# A nanobody against Sigma-70 region 2

The target was Sigma-70 region 2 from Bacillota: MDGDFLLLHRMQNGDDQAIESFVRKYYPKIMRYCHLHIKDSGFTEDLTQETFARFFRTLHQYQHYGKAANYLYVIAGNLCRDYYRKPEELPMEELPEHPVCLMESLDLRMDVHMALERLPQELREVTILYFFQEVRQKEIARILGISLPLVKYRIKRAKELLTIYLGKEDFE

The starting nanobody, numbered sequentially rather than by an antibody scheme, was: QLQLVESGGGLVQAGGSMRLSCAASGTSFILGMGWHRQAPGKQRELVAKIFVVYITYDDSVKGRFTISRDNTKNTVYLQMNSLKVEDTAVYYCAALGGLGNLRDYWGQGTQVTVSS

Co-folded model of the target and the binder:
Amino acid sequence: MDGDFLLLHRMQNGDDQAIESFVRKYYPKIMRYCHLHIKDSGFTEDLTQETFARFFRTLHQYQHYGKAANYLYVIAGNLCRDYYRKPEELPMEELPEHPVCLMESLDLRMDVHMALERLPQELREVTILYFFQEVRQKEIARILGISLPLVKYRIKRAKELLTIYLGKEDFE
Amino acid sequence: QLQLVESGGGLVQAGGSMRLSCAASGTSFILGMGWHRQAPGKQRELVAKIFVVYITYDDSVKGRFTISRDNTKNTVYLQMNSLKVEDTAVYYCAALGGLGNLRDYWGQGTQVTVSS
């Protein structure tokens, strides 16, 4: 029995405590996804909260027979891509000025975060879902609306680039 | 249609306390509510917000202001203690909208004036 099934049922019936439980369960995961996906950490909280707002708005209009987390990632992914789709795209990134982070944060390591920023967006998306959120490749295909062979290709390509950026101990 | 009704505000002596209230109507889903303020000649800035259970404060009010959502999910409060002259501003209630509109909704604003 899927615990999300019971939460979804209670939420569809207007149970506010179920809404709180659902948000508590997934907020850290969606926050991490958005944080790793976008370069401007100042928008991470807003994108996370917008993800949940959109999820709850569509709660009664859409049947969820799969994992609720997959739908949250669909919404979050769309919002993160829309963030980059604006006309003022960054045609050339300047060398970023990074504050040295010596304390623990939701980021694993500074060099990992910088490596993710260097990845093309499509490779970054699969990297976050596969390596950081531990989503299965078939579910990644559903979340991103792409074929499973393309997911496998993007994961392979991402591994190759990250090995160059970080060294191969981080991926074995 | 989401409607925000603010109450509270007024004149208070520095070091004093004041409580603002904001009631939202017209929707059953209010996932986030909060307060912004605009001092004369300055831009509107976040003071505090609560999204379900996640609270954010501007650094200038931490430890002095407390945002809460009472047992009514449609009402948010801002308890302001140890008020400073710098807290003088128009305070706006804001809510993250529910059905079909994901824009922030804003109240009319209430004046808070802190005298020395």

Every structure and binding outcome below came from prediction, and nothing was measured.

## CDR1, CDR2 and the target's helices

Predicted binding after Leu31→Val, Phe51→Thr, Thr56→Phe and Leu96→Gln was far worse than that of the starting design. Leu31 had rested on the target's Ala53 and Phe56, and Phe51 on its Tyr27, Gln49 and Phe52. Thr56 had hydrogen-bonded to target Glu45, while Leu96 only grazed the surface. The mutant could not be placed reliably. Shrinking side chains over an aromatic patch probably hurt, though no swap was tested alone.

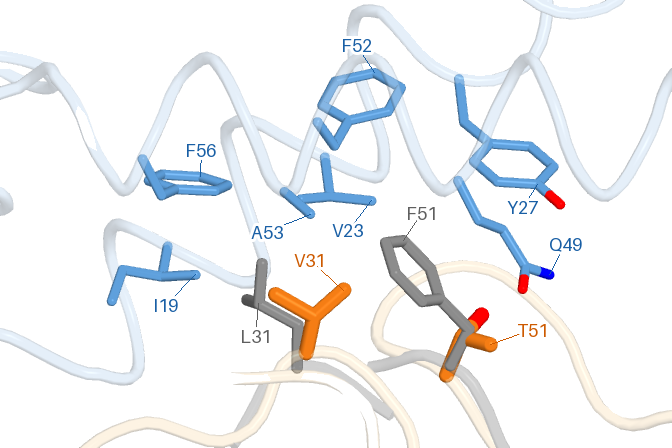
Phe51→Thr and Leu31Val's counterpart positions are overlaid on the parent pose near target Tyr27, Phe52 and Phe56, with old side chains gray, new ones orange and target residues blue. These views use one predicted model apiece and draw its polar contacts as dashes; a bond that most other predictions lack is treated as absent in the text.

The predicted consequence of Phe51→Ser, Val52→Tyr, Tyr54→Ile and Gly100→Leu was greatly weakened binding. Val52 had lain against target Glu20 and Val23, Tyr54 against target Val23 and Tyr27, and Gly100 had brushed target Arg57. No dependable complex emerged. Removing the rings at binder positions 51 and 54 plausibly left the target's Tyr27 uncovered.

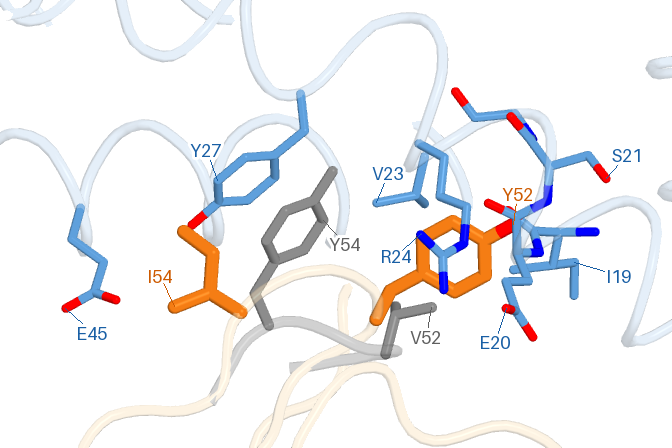
Tyr54→Ile and Val52→Tyr are overlaid on the parent pose beside target Glu20, Val23 and Tyr27.

The next mutant carried Leu31→Ile and Phe51→His, and the computed outcome was a steep decline. Its position on the target was uncertain. Histidine kept a ring but was smaller and more polar than phenylalanine, which may have suited the target's Tyr27 and Phe52 poorly.

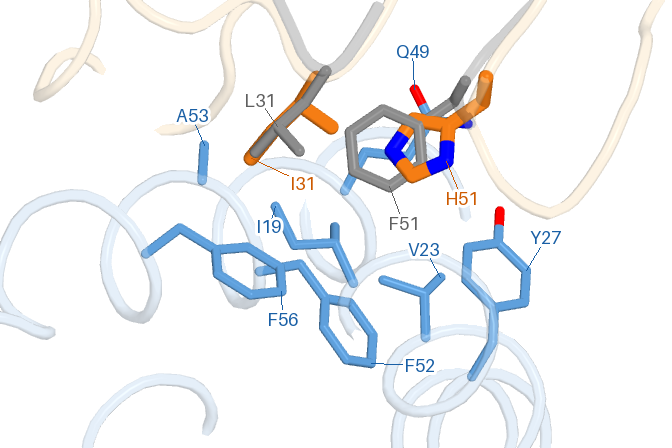
Phe51→His and Leu31→Ile are overlaid on the parent pose near target Tyr27, Phe52 and Phe56.

## CDR3 and the surface around target Glu50

Predicted affinity following Gly32→Leu, Ile55→Pro, Gly100→Thr and Leu102→Gln turned out higher, and this mutant became the parent sequence. Thr100 made a backbone hydrogen bond with target Glu50. Gln102 gave up leucine's packing on target Glu50, Ala53 and Arg54, Leu32 skimmed target Gln49, and position 55 still had no lasting contact.

The binder also shifted. Phe29 reached target Asp16, Asn71 hydrogen-bonded to target Glu20, and Leu99 met target Asp46, which lost its salt bridge to the binder's Lys49. The gain may have come from this new seating as a whole.

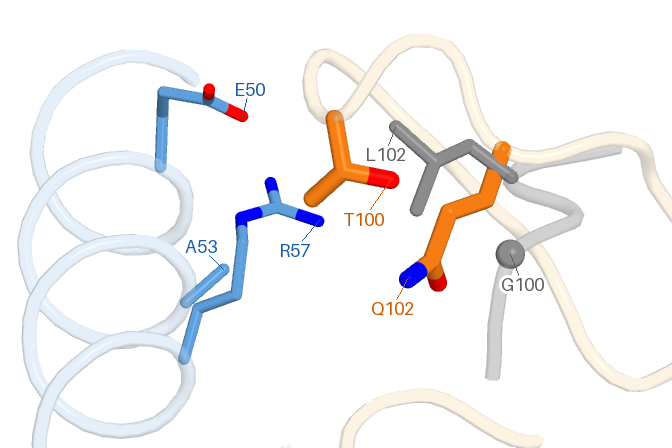
Leu102→Gln and Gly100→Thr are shown by target Glu50, Ala53 and Arg57, with the old binder laid onto the new pose.

## The loops facing target Asp16 to Tyr27 and Phe56

With Phe29→Ser, Phe51→Tyr, Tyr54→Trp and Leu99→Tyr, modelled binding was far worse than that of the parent sequence. Phe29 had covered target Asp16 and Ile19, Tyr54 had hydrogen-bonded to the backbone of target Arg24, and Leu99 had touched target Asp46 and Glu50. No trustworthy pose remained. Serine probably lost nonpolar cover, while the bulkier rings may have crowded target Val23 and Tyr27, where both Phe51 and Tyr54 had sat.

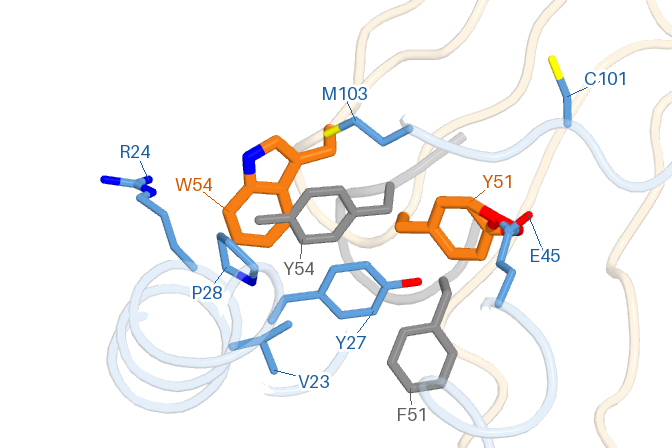
Tyr54→Trp and Phe51→Tyr are shown with target Val23, Arg24 and Tyr27.

Phe29→Trp with Val52→Phe sharply weakened predicted binding. Both swaps enlarged hydrophobic side chains that already touched the target, at its Asp16 and Ile19 and at its Glu20 and Val23 respectively. The mutant found no convincing placement, perhaps because one or both sites lacked room.

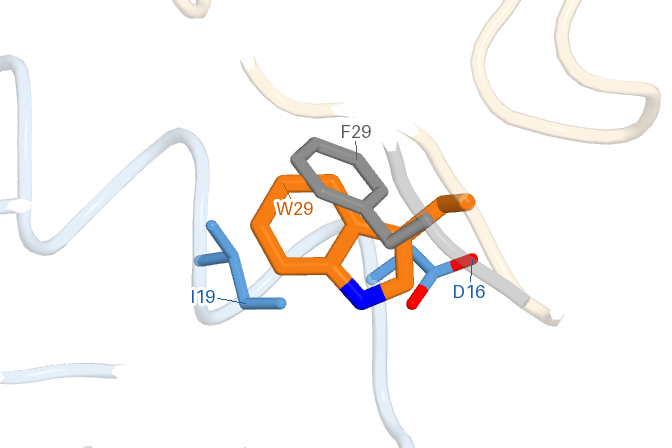
Phe29→Trp is overlaid on the parent pose beside target Asp16 and Ile19.

Another mutant combined Phe29→Ser, Tyr54→Phe, Asp58→Gly and Leu99→Ile, and the predicted outcome was a decline. Ser29 and Ile99 lost their hold on the target, and position 58 had none to lose. Phe54 still lay on target Val23, Arg24 and Tyr27, but without the hydroxyl it made no hydrogen bond. A shift restored the salt bridge from Lys49 to target Asp46, apparently too little compensation.

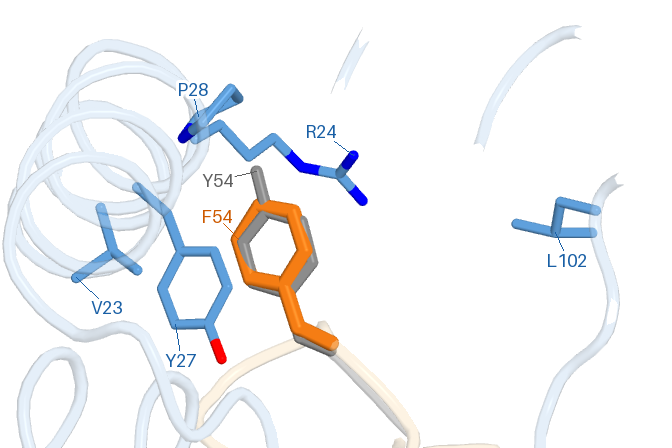
Tyr54→Phe is shown against target Val23, Arg24 and Tyr27.

Computed affinity following Leu31→Ile and Asp58→Glu turned out lower. Ile31 kept target Phe56 but lost target Ala53, and as the binder moved, Leu99 left target Asp46. Since position 58 stayed out of steady contact, the likelier cause was shape: isoleucine branches closer to the backbone than leucine.

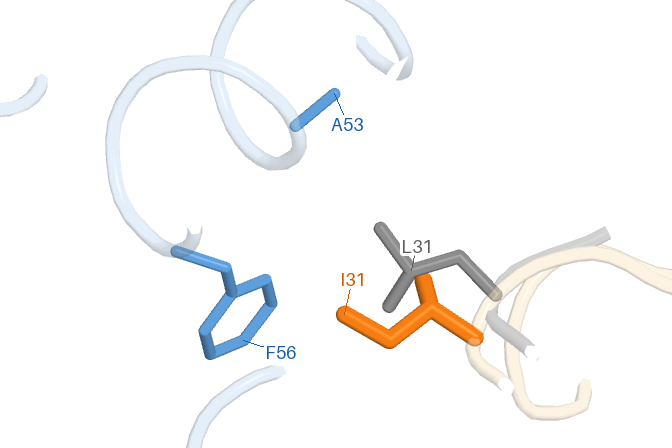
Leu31→Ile is shown beside target Ala53 and Phe56.

Predicted binding after Phe29→Tyr and Asp104→Glu was far better than that of the parent sequence, and both swaps were carried forward. Tyr29 covered target Asp16 and Ile19 as phenylalanine had, and position 104 remained without a stable partner, so local contacts did not explain the gain. A ring with a polar tip may have suited this partly charged site.

The pose changed too. Lys49 regained its salt bridge to target Asp46, Thr56 hydrogen-bonded to target Gln49, and Leu99 moved from the target's Asp46 to its Ile19. Phe51 left target Tyr27, and Asn71 lost its bond to target Glu20.

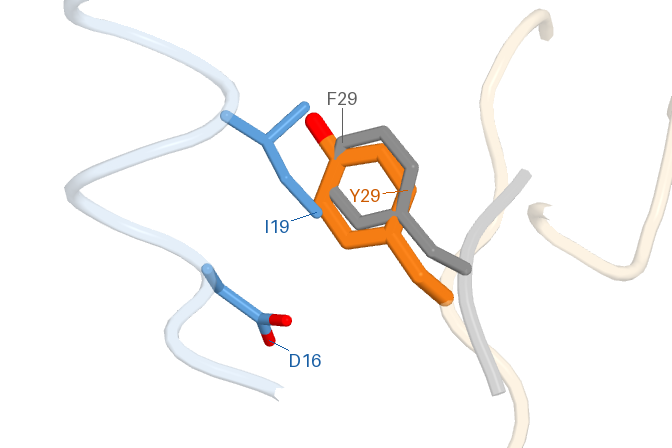
Phe29→Tyr is shown against target Asp16 and Ile19.

## Polar contacts from target Asp46 to His60

The modelled consequence of Tyr29→Phe, Thr100→Arg, Asn101→Asp and Gln102→Leu was much weaker binding. In the new parent sequence, Gln102 had hydrogen-bonded to target Arg57 and the backbone of target Ala53. Leucine, lacking the amide, only leaned on that arginine. Arg100 added a hydrogen bond to target His60, Phe29 kept tyrosine's partners, Asp101 made no lasting contact, and Phe51 gained target Val23 and Tyr27. The lost amide, and perhaps the hydroxyl at position 29, seemed to outweigh these additions.

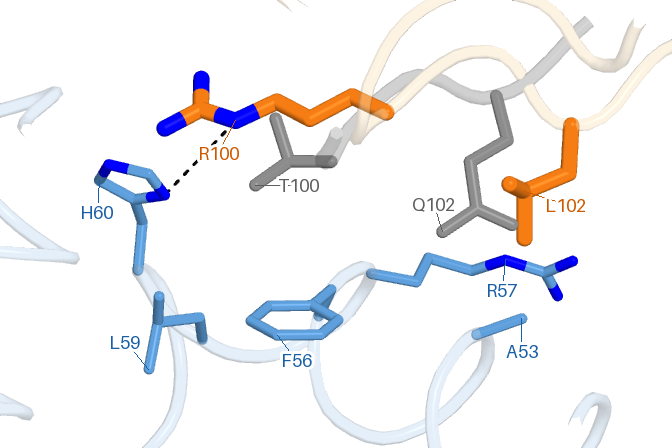
Gln102→Leu and Thr100→Arg are shown with target Ala53, Arg57 and His60.

The swaps Val53→Pro, Leu99→Phe, Gln102→Leu and Glu104→Tyr came next, and the expected outcome for binding was a large decline. Val53 had sat against target Glu20 and Arg24, and Leu99 against target Ile19 and Phe56. The mutant had no reliable pose. Besides the loss of Gln102's bonds, proline may have distorted CDR2 and phenylalanine may have overfilled Leu99's site.

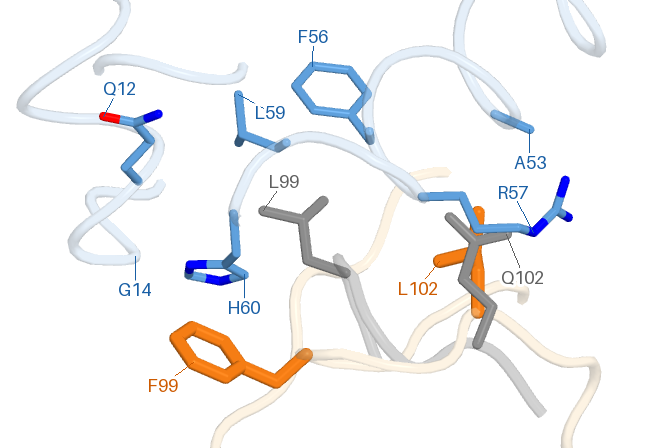
Gln102→Leu and Leu99→Phe are shown near target Ala53, Phe56 and Arg57.

Predicted affinity following Lys49→Asp and Tyr54→Val turned out far lower. Lys49 had paired with target Asp46 and hydrogen-bonded to target Gln49, so aspartate probably turned attraction into repulsion. Valine was also likely too short to cover target Val23, Arg24 and Tyr27. No credible complex was obtained to check either idea.

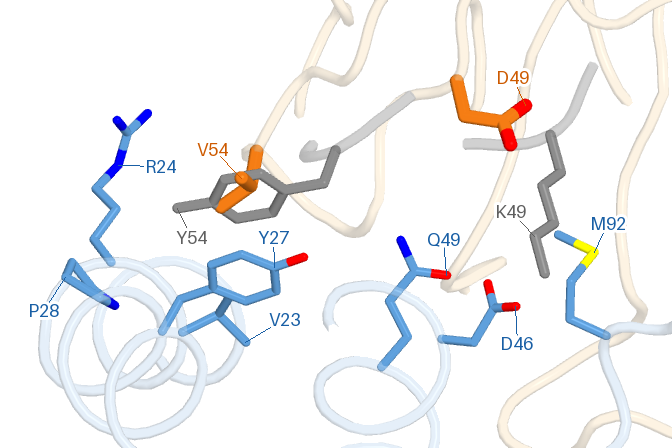
Tyr54→Val and Lys49→Asp are shown with target Tyr27, Asp46 and Gln49.

After Leu31→Val and Thr100→Phe, computed binding was worse than that of the parent sequence. Like isoleucine earlier, Val31 held target Phe56 but lost target Ala53, again suggesting that early branching fitted poorly. Phe100 touched target Leu59 as well as His60, and Phe51 gained target Val23, yet the extra packing did not rescue the mutant.

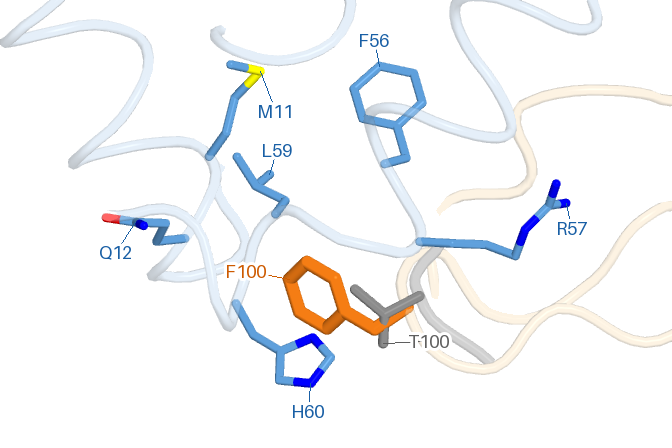
Thr100→Phe is shown beside target Leu59 and His60.

Tyr54→Phe with Gln102→Leu greatly weakened predicted binding. Phe54 kept all of tyrosine's packing partners, whereas Leu102 lost glutamine's hydrogen bonds. Thr56 also lost its bond to target Gln49, and Thr100 left target His60. The contacts pointed to position 102, although a role for the missing hydroxyl could not be excluded.

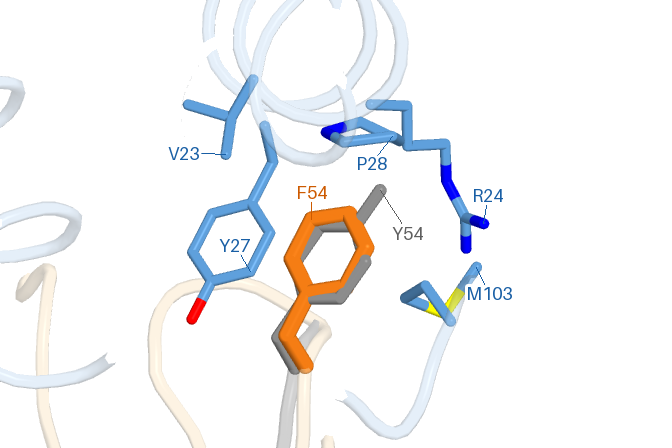
Tyr54→Phe is shown with target Val23, Arg24 and Tyr27.

A further mutant carried Thr100→Arg and Gln102→Leu, and the predicted outcome was a sharp decline. Arg100 still rested on target His60, and Leu102 on target Ala53 and Arg57. With packing preserved, the missing hydrogen bonds were the likeliest cause, though a new positive charge near target Arg57 may have contributed.

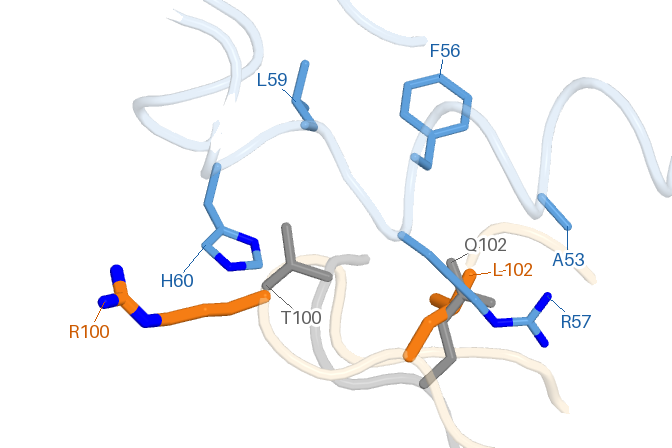
Gln102→Leu and Thr100→Arg are shown near target Ala53, Arg57 and His60.

## The whole interface

The best design, predicted to bind far better than the start, carried Phe29→Tyr, Gly32→Leu, Ile55→Pro, Gly100→Thr, Leu102→Gln and Asp104→Glu. Its interface was modelled with moderate confidence, and its sequence was: QLQLVESGGGLVQAGGSMRLSCAASGTSYILLMGWHRQAPGKQRELVAKIFVVYPTYDDSVKGRFTISRDNTKNTVYLQMNSLKVEDTAVYYCAALGGLTNQREYWGQGTQVTVSS

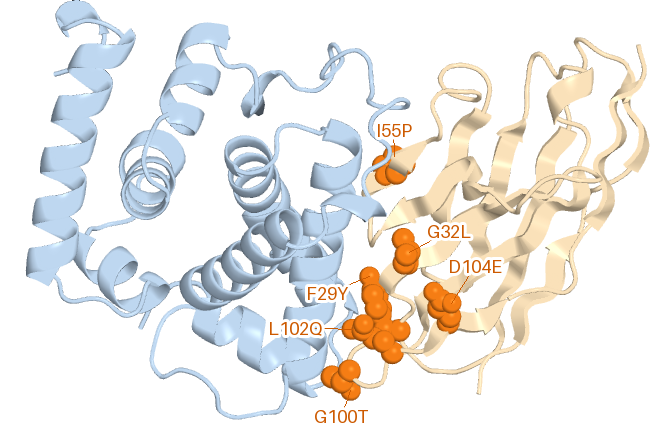
The final complex is shown with the target pale blue, the binder pale orange and side chains that differ from the start as orange spheres.

The predictions favored closely fitted nonpolar side chains across the target's helices: Tyr29 and Leu99 on its Ile19, Leu31 on its Ala53 and Phe56, Phe51 on its Phe52, Tyr54 on its Val23 and Tyr27, and compact Val52 and Val53 beside its Glu20. They also favored matched polar groups: positive Lys49 opposite target Asp46, Thr56 bonding to target Gln49, and the Gln102 amide at target Ala53 and Arg57.

They disfavored mutants with early branching at binder position 31, an acid at 49, a replacement for Phe51 or Tyr54, a ring at 52, serine or tryptophan at 29, or leucine at 102. Because the swaps always came in groups, each of these preferences remained an inference.